Student: My nanobody covers a mostly helical, largely hydrophobic surface on a Cro/C1-type helix-turn-helix domain protein from unclassified Caudoviricetes.

The target is: MKSNKMNIPVSINVCCAKHGKSKKEFAEFLGIKSQTLSNWLGGRTKPNIFQLEMMAAFFEMTIDEFIKIGA

The starting binder is: EVQLVESGGGLVEAGGSLRLSCVASGLTSSIQLMAWFRQVPGQEREFVSHIKIEGGKTYYADSVKGRFTISRDNAKNAMYLQMNELKPDDTAVYYCAAFAIWDDSSGNRLPRLFWGQGTQVTVSS

Modelled complex:
Amino acid sequence: MKSNKMNIPVSINVCCAKHGKSKKEFAEFLGIKSQTLSNWLGGRTKPNIFQLEMMAAFFEMTIDEFIKIGA
Amino acid sequence: EVQLVESGGGLVEAGGSLRLSCVASGLTSSIQLMAWFRQVPGQEREFVSHIKIEGGKTYYADSVKGRFTISRDNAKNAMYLQMNELKPDDTAVYYCAAFAIWDDSSGNRLPRLFWGQGTQVTVSS
């Protein structure tokens, strides 16, 4: 059984840092409240697949590439 | 700007089918993704399905996989959701969404998420 799992908070943090984007800018881009982003980063809730596609597009990569960053 | 107009909602008995349409107008060439979401009063919007404009790859929520089919007609700037084997739990307002990205004159990416007004789907038992 493979245990390699995605870690979306890490993907978001790394990509925001590499692209010089604040968490505020990122939340505004996605059209979400800061609390929603905080919940994702804290692992309390998870973004849906459409939101993951928007994140990947914002950082100019595929969804698979985006997920691998946090893996 | 992108404008989205949904249609095709209504009342249907359980086991029935409906076909939703979403027509996009305005600066549609910048659209990257189009999607369907749904919302029951008092709950957050729930992802249903989306389609990538480039390549046409589709995605579905587990709750609708095998029953719903998303498709797009590029010539009409239209997206459709064929909903088969409808259940009372599918009752909701269905929203069309479009995600677009423009580059400004300075090279900055300008992402925008657009929503339609919604169309009611009611599935009676």

How do they fit together?

Tutor: Target F50 nestles among binder L33, A35, F37, F47, H50 and L113, while CDR3 reaches target F29, A57, F58 and E60. Numbering is sequential along each chain, with no antibody scheme. All structures and binding effects here are model predictions, not experimental findings.

Student: The first step is L33D/R109Y. Binder L33, in CDR1, touches target F50, E53 and M54. R109, in CDR3, hydrogen-bonds to the backbone of target A57 and forms a salt bridge with E60. What is the predicted effect on binding?

Tutor: Decline. No reliable pose emerges. Aspartate probably puts a charge against hydrophobic side chains, and tyrosine cannot keep the salt bridge. The starting design remains our baseline, the best so far.

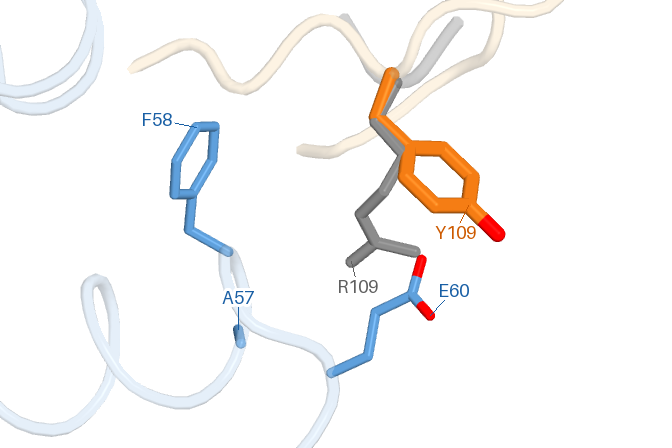
R109Y laid onto the baseline pose near target A57, F58 and E60, with the old side chain gray, the new one orange and the target's residues blue. The close-ups each come from a single predicted structure, whose polar contacts are dashed; some don't hold up in repeat predictions, and the text doesn't count them.

Student: Take K52E/Y59S/L113W. In CDR2, K52 pairs with target E53, and Y59 hydrogen-bonds to E53 and touches I49. L113, in CDR3, meets target F50. Would the predicted binding be worse or better?

Tutor: Worse, with no convincing placement. Glutamate may repel target E53, serine loses the ring, and tryptophan may crowd the interface. Their shares cannot be separated.

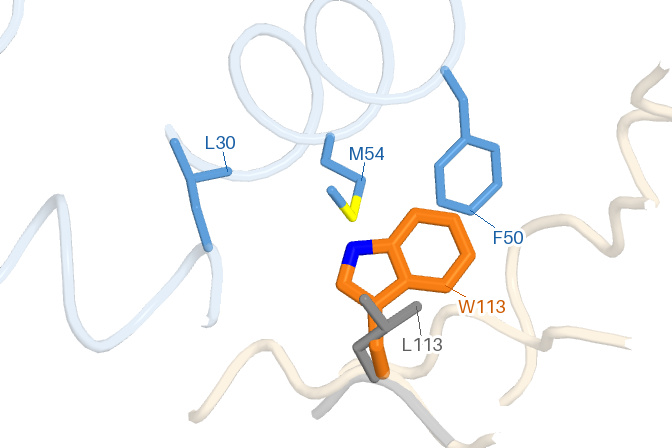
L113W overlaid on the baseline pose beside target L30, F50 and M54.

Student: H50W/R109L alters the CDR2 histidine lying against target I49, F50 and E53, and the arginine paired with target E60. What affinity change is expected?

Tutor: A decrease. The complex becomes uncertain. Leucine gives up arginine's polar bonds, and tryptophan may be too large here.

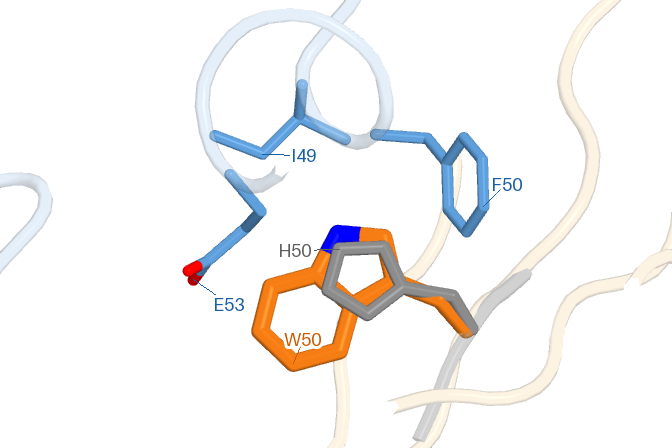
H50W overlaid on the baseline pose beside target I49, F50 and E53.

Student: L110V shortens a CDR3 residue with no lasting target contact. What is the predicted consequence?

Tutor: Essentially none. Valine makes no lasting contact either, so there is presumably little to gain or lose. The baseline keeps leucine.

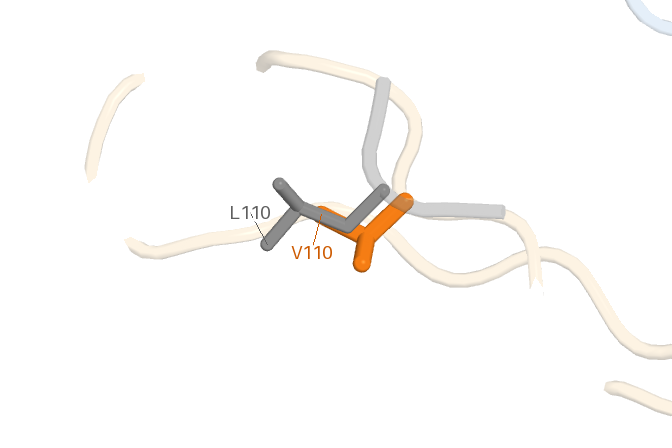
L110V, with no target residue near enough to draw.

Student: In L33F/P111D/L113A, both leucines touch target F50, and P111, in CDR3, rests on target F29 and F58. Does the model favor this more or less?

Tutor: Less, and it finds no dependable pose. Phenylalanine may overfill its site, aspartate brings charge to aromatic rings, and alanine may leave a gap.

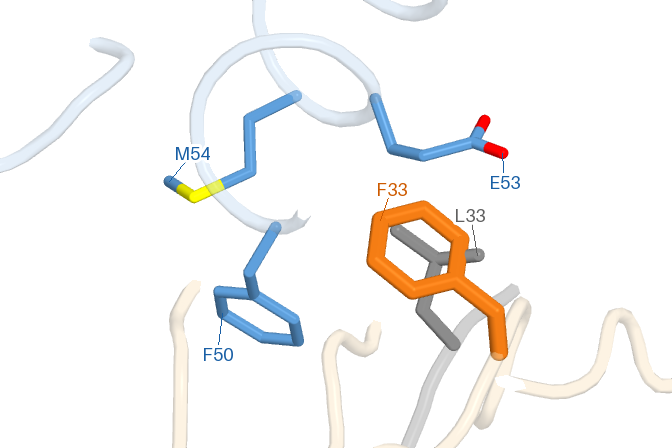
L33F beside target F50, E53 and M54.

Student: D103Y/P111G changes that same proline and a CDR3 aspartate without steady contact. Which way should affinity move?

Tutor: The prediction is an increase. Y103 grazes target E60, G111 just brushes target F29, and binder I101 now reaches F29 too. Glycine may let the loop settle, and losing aspartate may ease repulsion from target E60. The pair becomes the baseline.

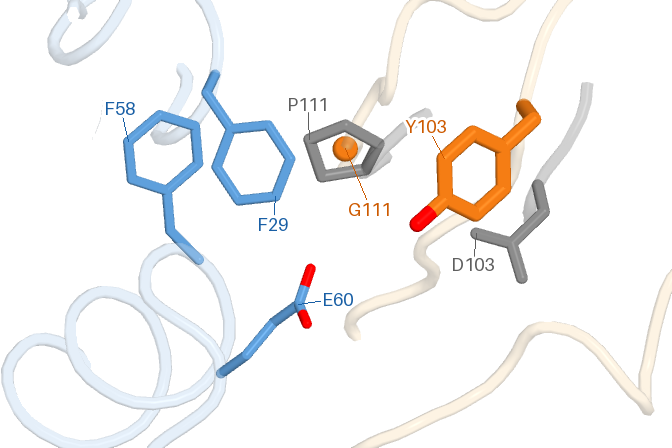
P111G and D103Y with target F29, F58 and E60.

Student: Next is R109K/G111N. Besides its salt bridge, binder R109 now bonds to the backbone of target A57 and F58, while G111 skims target F29. What is the computed effect?

Tutor: A large decline, with no trustworthy pose. Lysine keeps the charge but probably cannot reproduce arginine's spread of hydrogen bonds. Asparagine may also need room that is unavailable.

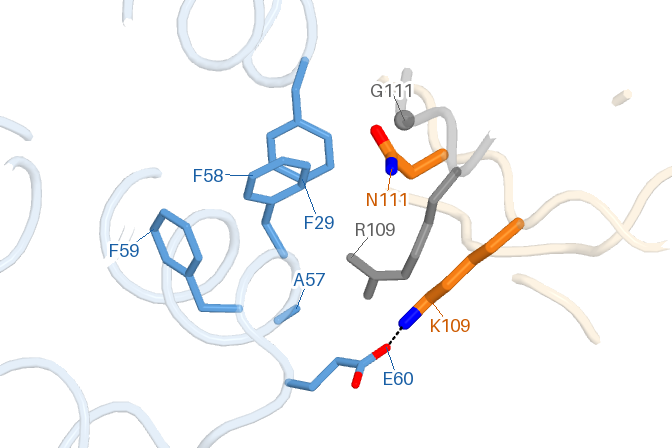
R109K and G111N near target F29, A57, F58 and E60.

Student: What about F99K/I101W, in CDR3? F99 lies against target F29 and M54, and I101 against target F29 and A57. Is modelled binding worse or better?

Tutor: Far worse, and the binder has no clear position. Burying lysine in a hydrophobic patch is likely costly, and tryptophan may not fit where isoleucine does.

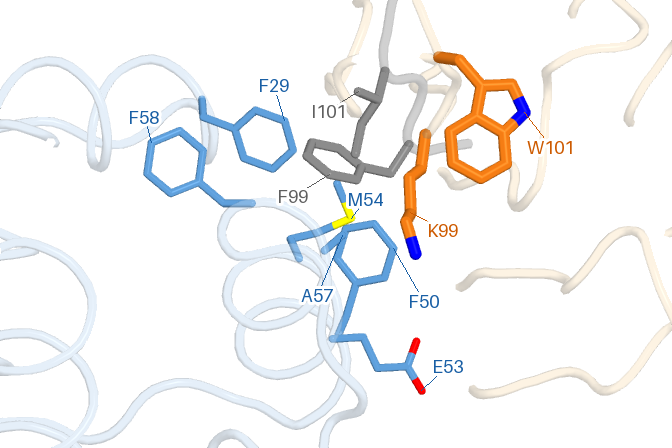
F99K and I101W facing target F29, M54, A57 and F58.

Student: Y103T replaces the tyrosine that grazes target E60. What is the expected affinity change?

Tutor: Probably a decrease. Threonine makes no steady contact. The ring may contribute something, though so faint a touch explains little. Tyrosine stays.

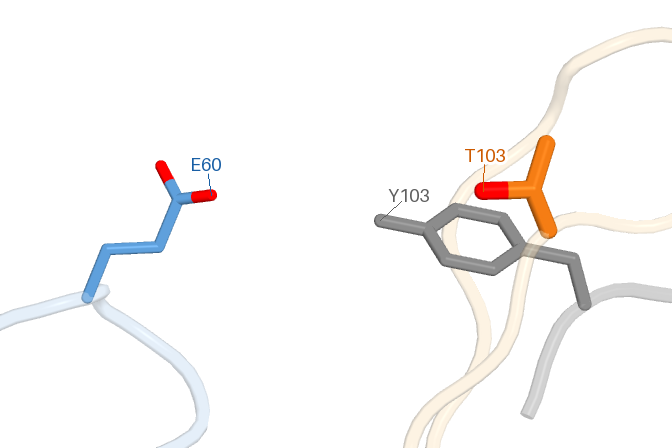
Y103T near target E60.

Student: Consider H50Y/N108G/L110V. Binder H50 touches target I49, F50 and E53. In CDR3, N108 has no stable contact and L110 now brushes target F29. How would you sum up the prediction?

Tutor: A large improvement, giving a new baseline. Y50 keeps histidine's contacts and hydrogen-bonds to target E53, while binder Y59 loses its bond there. V110 settles against target F29, and G108 stays clear. Binder F99 and I101 leave target F29 for F58, with F99 also reaching L30. Tyrosine's reach and a reseated CDR3 could both matter, so no single replacement earns the credit.

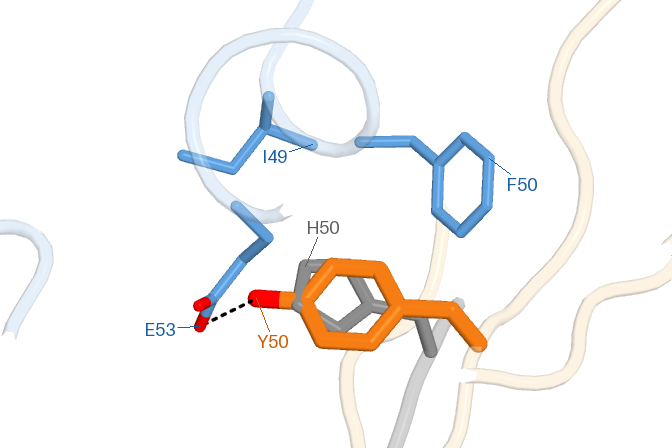
H50Y with target I49, F50 and E53.

Student: Y50R swaps the tyrosine that touches target I49 and F50 and bonds to E53. Would predicted binding be worse or better?

Tutor: Much worse, with no credible pose. Arginine could in principle pair with target E53, but the neighboring I49 and F50 seem to need a modestly sized, uncharged ring.

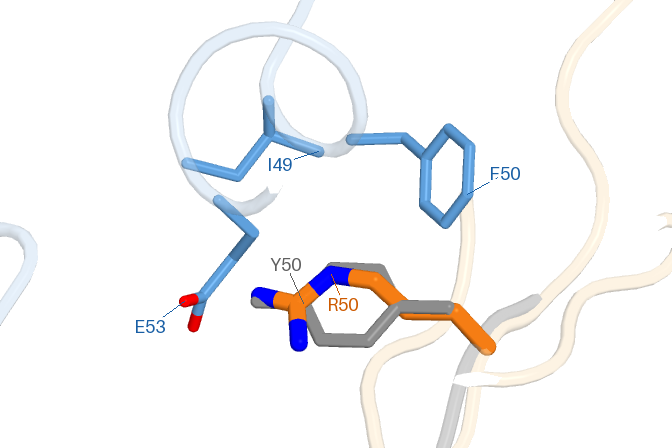
Y50R overlaid on the baseline pose beside target I49, F50 and E53.

Student: Then comes L33S/I101Y/Y103T. L33 contacts target F50, E53 and M54, I101 contacts target A57 and F58, and Y103 skims target E60. What is expected of affinity?

Tutor: A large decrease, and the placement is unreliable. Y103T already looks doubtful alone. Serine probably sacrifices hydrophobic contact, and tyrosine may be too bulky at 101.

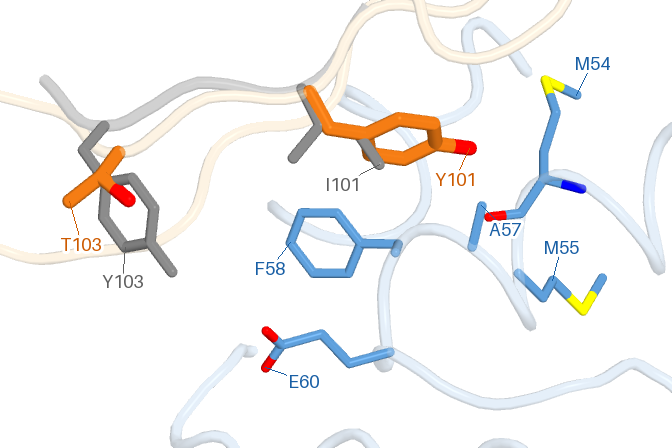
I101Y and Y103T overlaid on the baseline pose near target A57, F58 and E60.

Student: Y50H/V110N/G111P involves the tyrosine bonded to target E53, the valine on target F29, and the glycine brushing target F29 and F58. What is the modelled consequence?

Tutor: A steep decline. H50 keeps target I49 and F50 but loses E53, and N110 has no steady contact. P111 presses on target F29 and F58, while binder F99 and I101 lose F58, and F99 loses target L30. Proline may keep those larger side chains from seating, though the other losses could matter too.

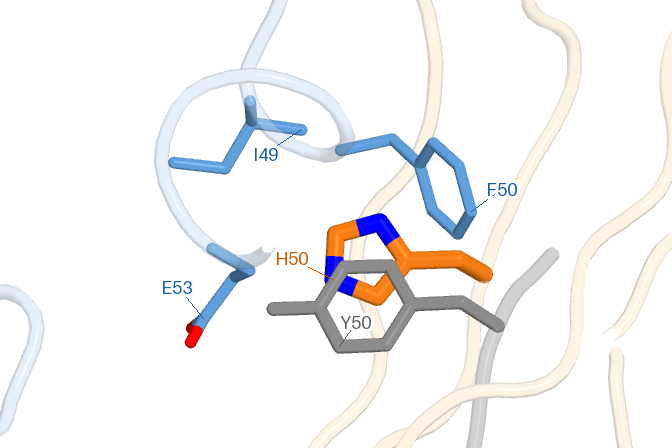
Y50H beside target I49, F50 and E53.

Student: L33P/R109T/G111E changes the leucine on target F50, E53 and M54, the glycine near target F29, and the arginine spanning target K21, A57, F58 and E60. Is the prediction worse or better?

Tutor: Far worse, without a settled pose. Proline may distort CDR1, threonine is too short for arginine's bonds, and glutamate likely suits the aromatic surface poorly.

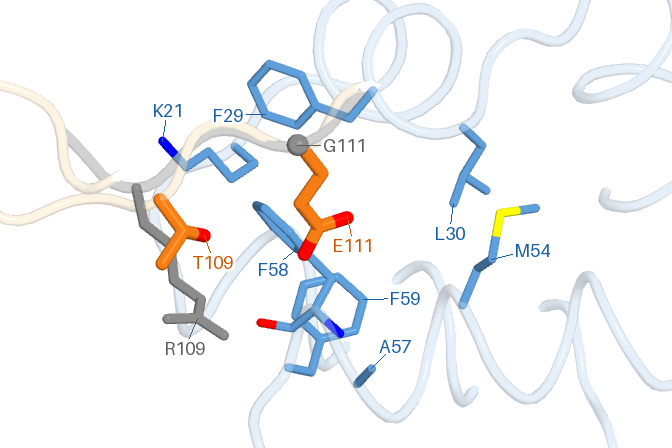
R109T and G111E overlaid on the baseline pose near target K21, F29, A57 and F58.

Student: And G111P alone, where glycine lightly touches target F29 and F58? What affinity change is expected?

Tutor: A large decrease, with no secure pose. This isolates glycine's advantage over proline in this baseline. The starting design accommodates proline, but the reseated loop seems to need glycine's small size or backbone freedom.

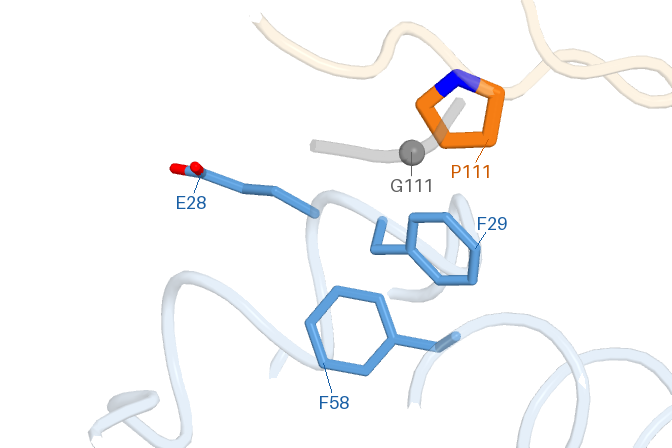
G111P near target E28, F29 and F58.

Student: G111V puts valine at that same lightly touching position. What is the predicted effect?

Tutor: A large decline. Valine rests on target F29, but the binder shifts. Binder L33 loses target M54, and F99 trades target L30 and F58 for A57. The side chain probably acts as a wedge, gaining local contact at the expense of the wider fit.

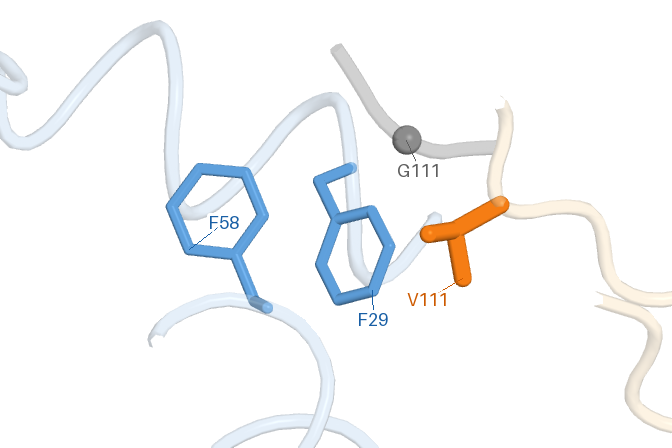
G111V beside target F29 and F58.

Student: L33R replaces the leucine against target F50, E53 and M54. Would modelled binding be worse or better?

Tutor: Far worse, with no believable pose. Despite the nearby acid, this site appears to require a compact hydrophobic side chain. That fits the declines with aspartate, phenylalanine, serine and proline, although those come with other replacements.

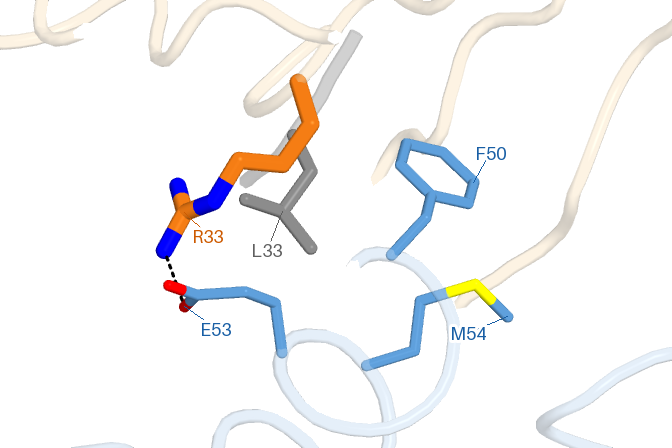
L33R facing target F50, E53 and M54.

Student: R112G removes a CDR3 side chain that only grazes target F29. What is the expected affinity change?

Tutor: An increase, so it joins the baseline. G112 forms a backbone-to-backbone hydrogen bond with target F29, and binder L113 gains target L30. Glycine probably lets the main chain approach more closely.

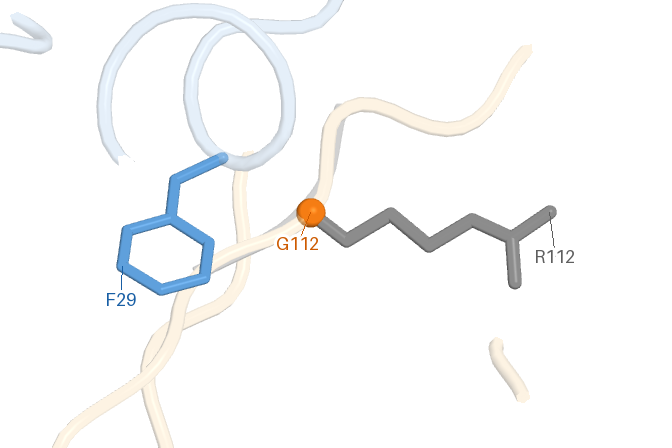
R112G beside target F29.

Student: Which design comes out best overall?

Tutor: This last one, carrying H50Y/D103Y/N108G/L110V/P111G/R112G. It has a confidently modelled interface and is predicted to bind far better than the start.

Its sequence is: EVQLVESGGGLVEAGGSLRLSCVASGLTSSIQLMAWFRQVPGQEREFVSYIKIEGGKTYYADSVKGRFTISRDNAKNAMYLQMNELKPDDTAVYYCAAFAIWYDSSGGRVGGLFWGQGTQVTVSS

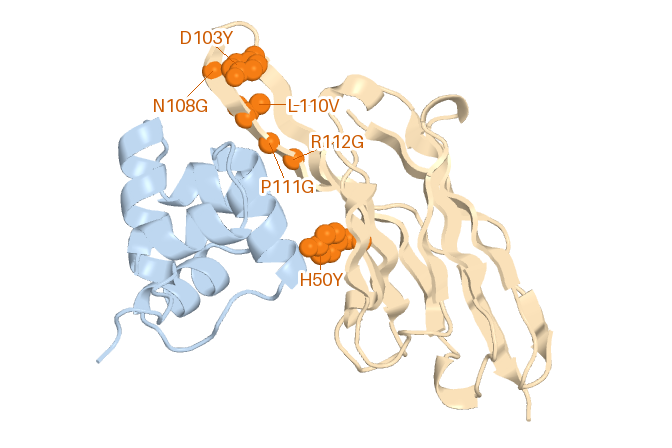
The whole final complex, with the target pale blue, the binder pale orange and side chains that differ from the start as orange spheres.

Student: So what does this target want from a binder?

Tutor: The predictions favor hydrophobic cover for target I49, F50 and M54, supplied by binder L33, A35, F37, F47, Y59 and L113. Binder Y50 offers a ring to that patch and a hydroxyl to target E53, which also pairs with binder K52 and K57.

In CDR3, they favor hydrophobic F99, I101 and V110 over target F29, L30, A57 and F58, and arginine at 109 for target E60 and the nearby backbone. Glycines at 111 and 112 seem to let the loop lie close, while tyrosine at 103 is a less certain preference.

They disfavor arginine at binder 33 or 50, even with an acid nearby, and proline or valine at 111. The combined replacements also caution against charge at 99, an acid at 52, bulky rings at 101 and any loss of R109.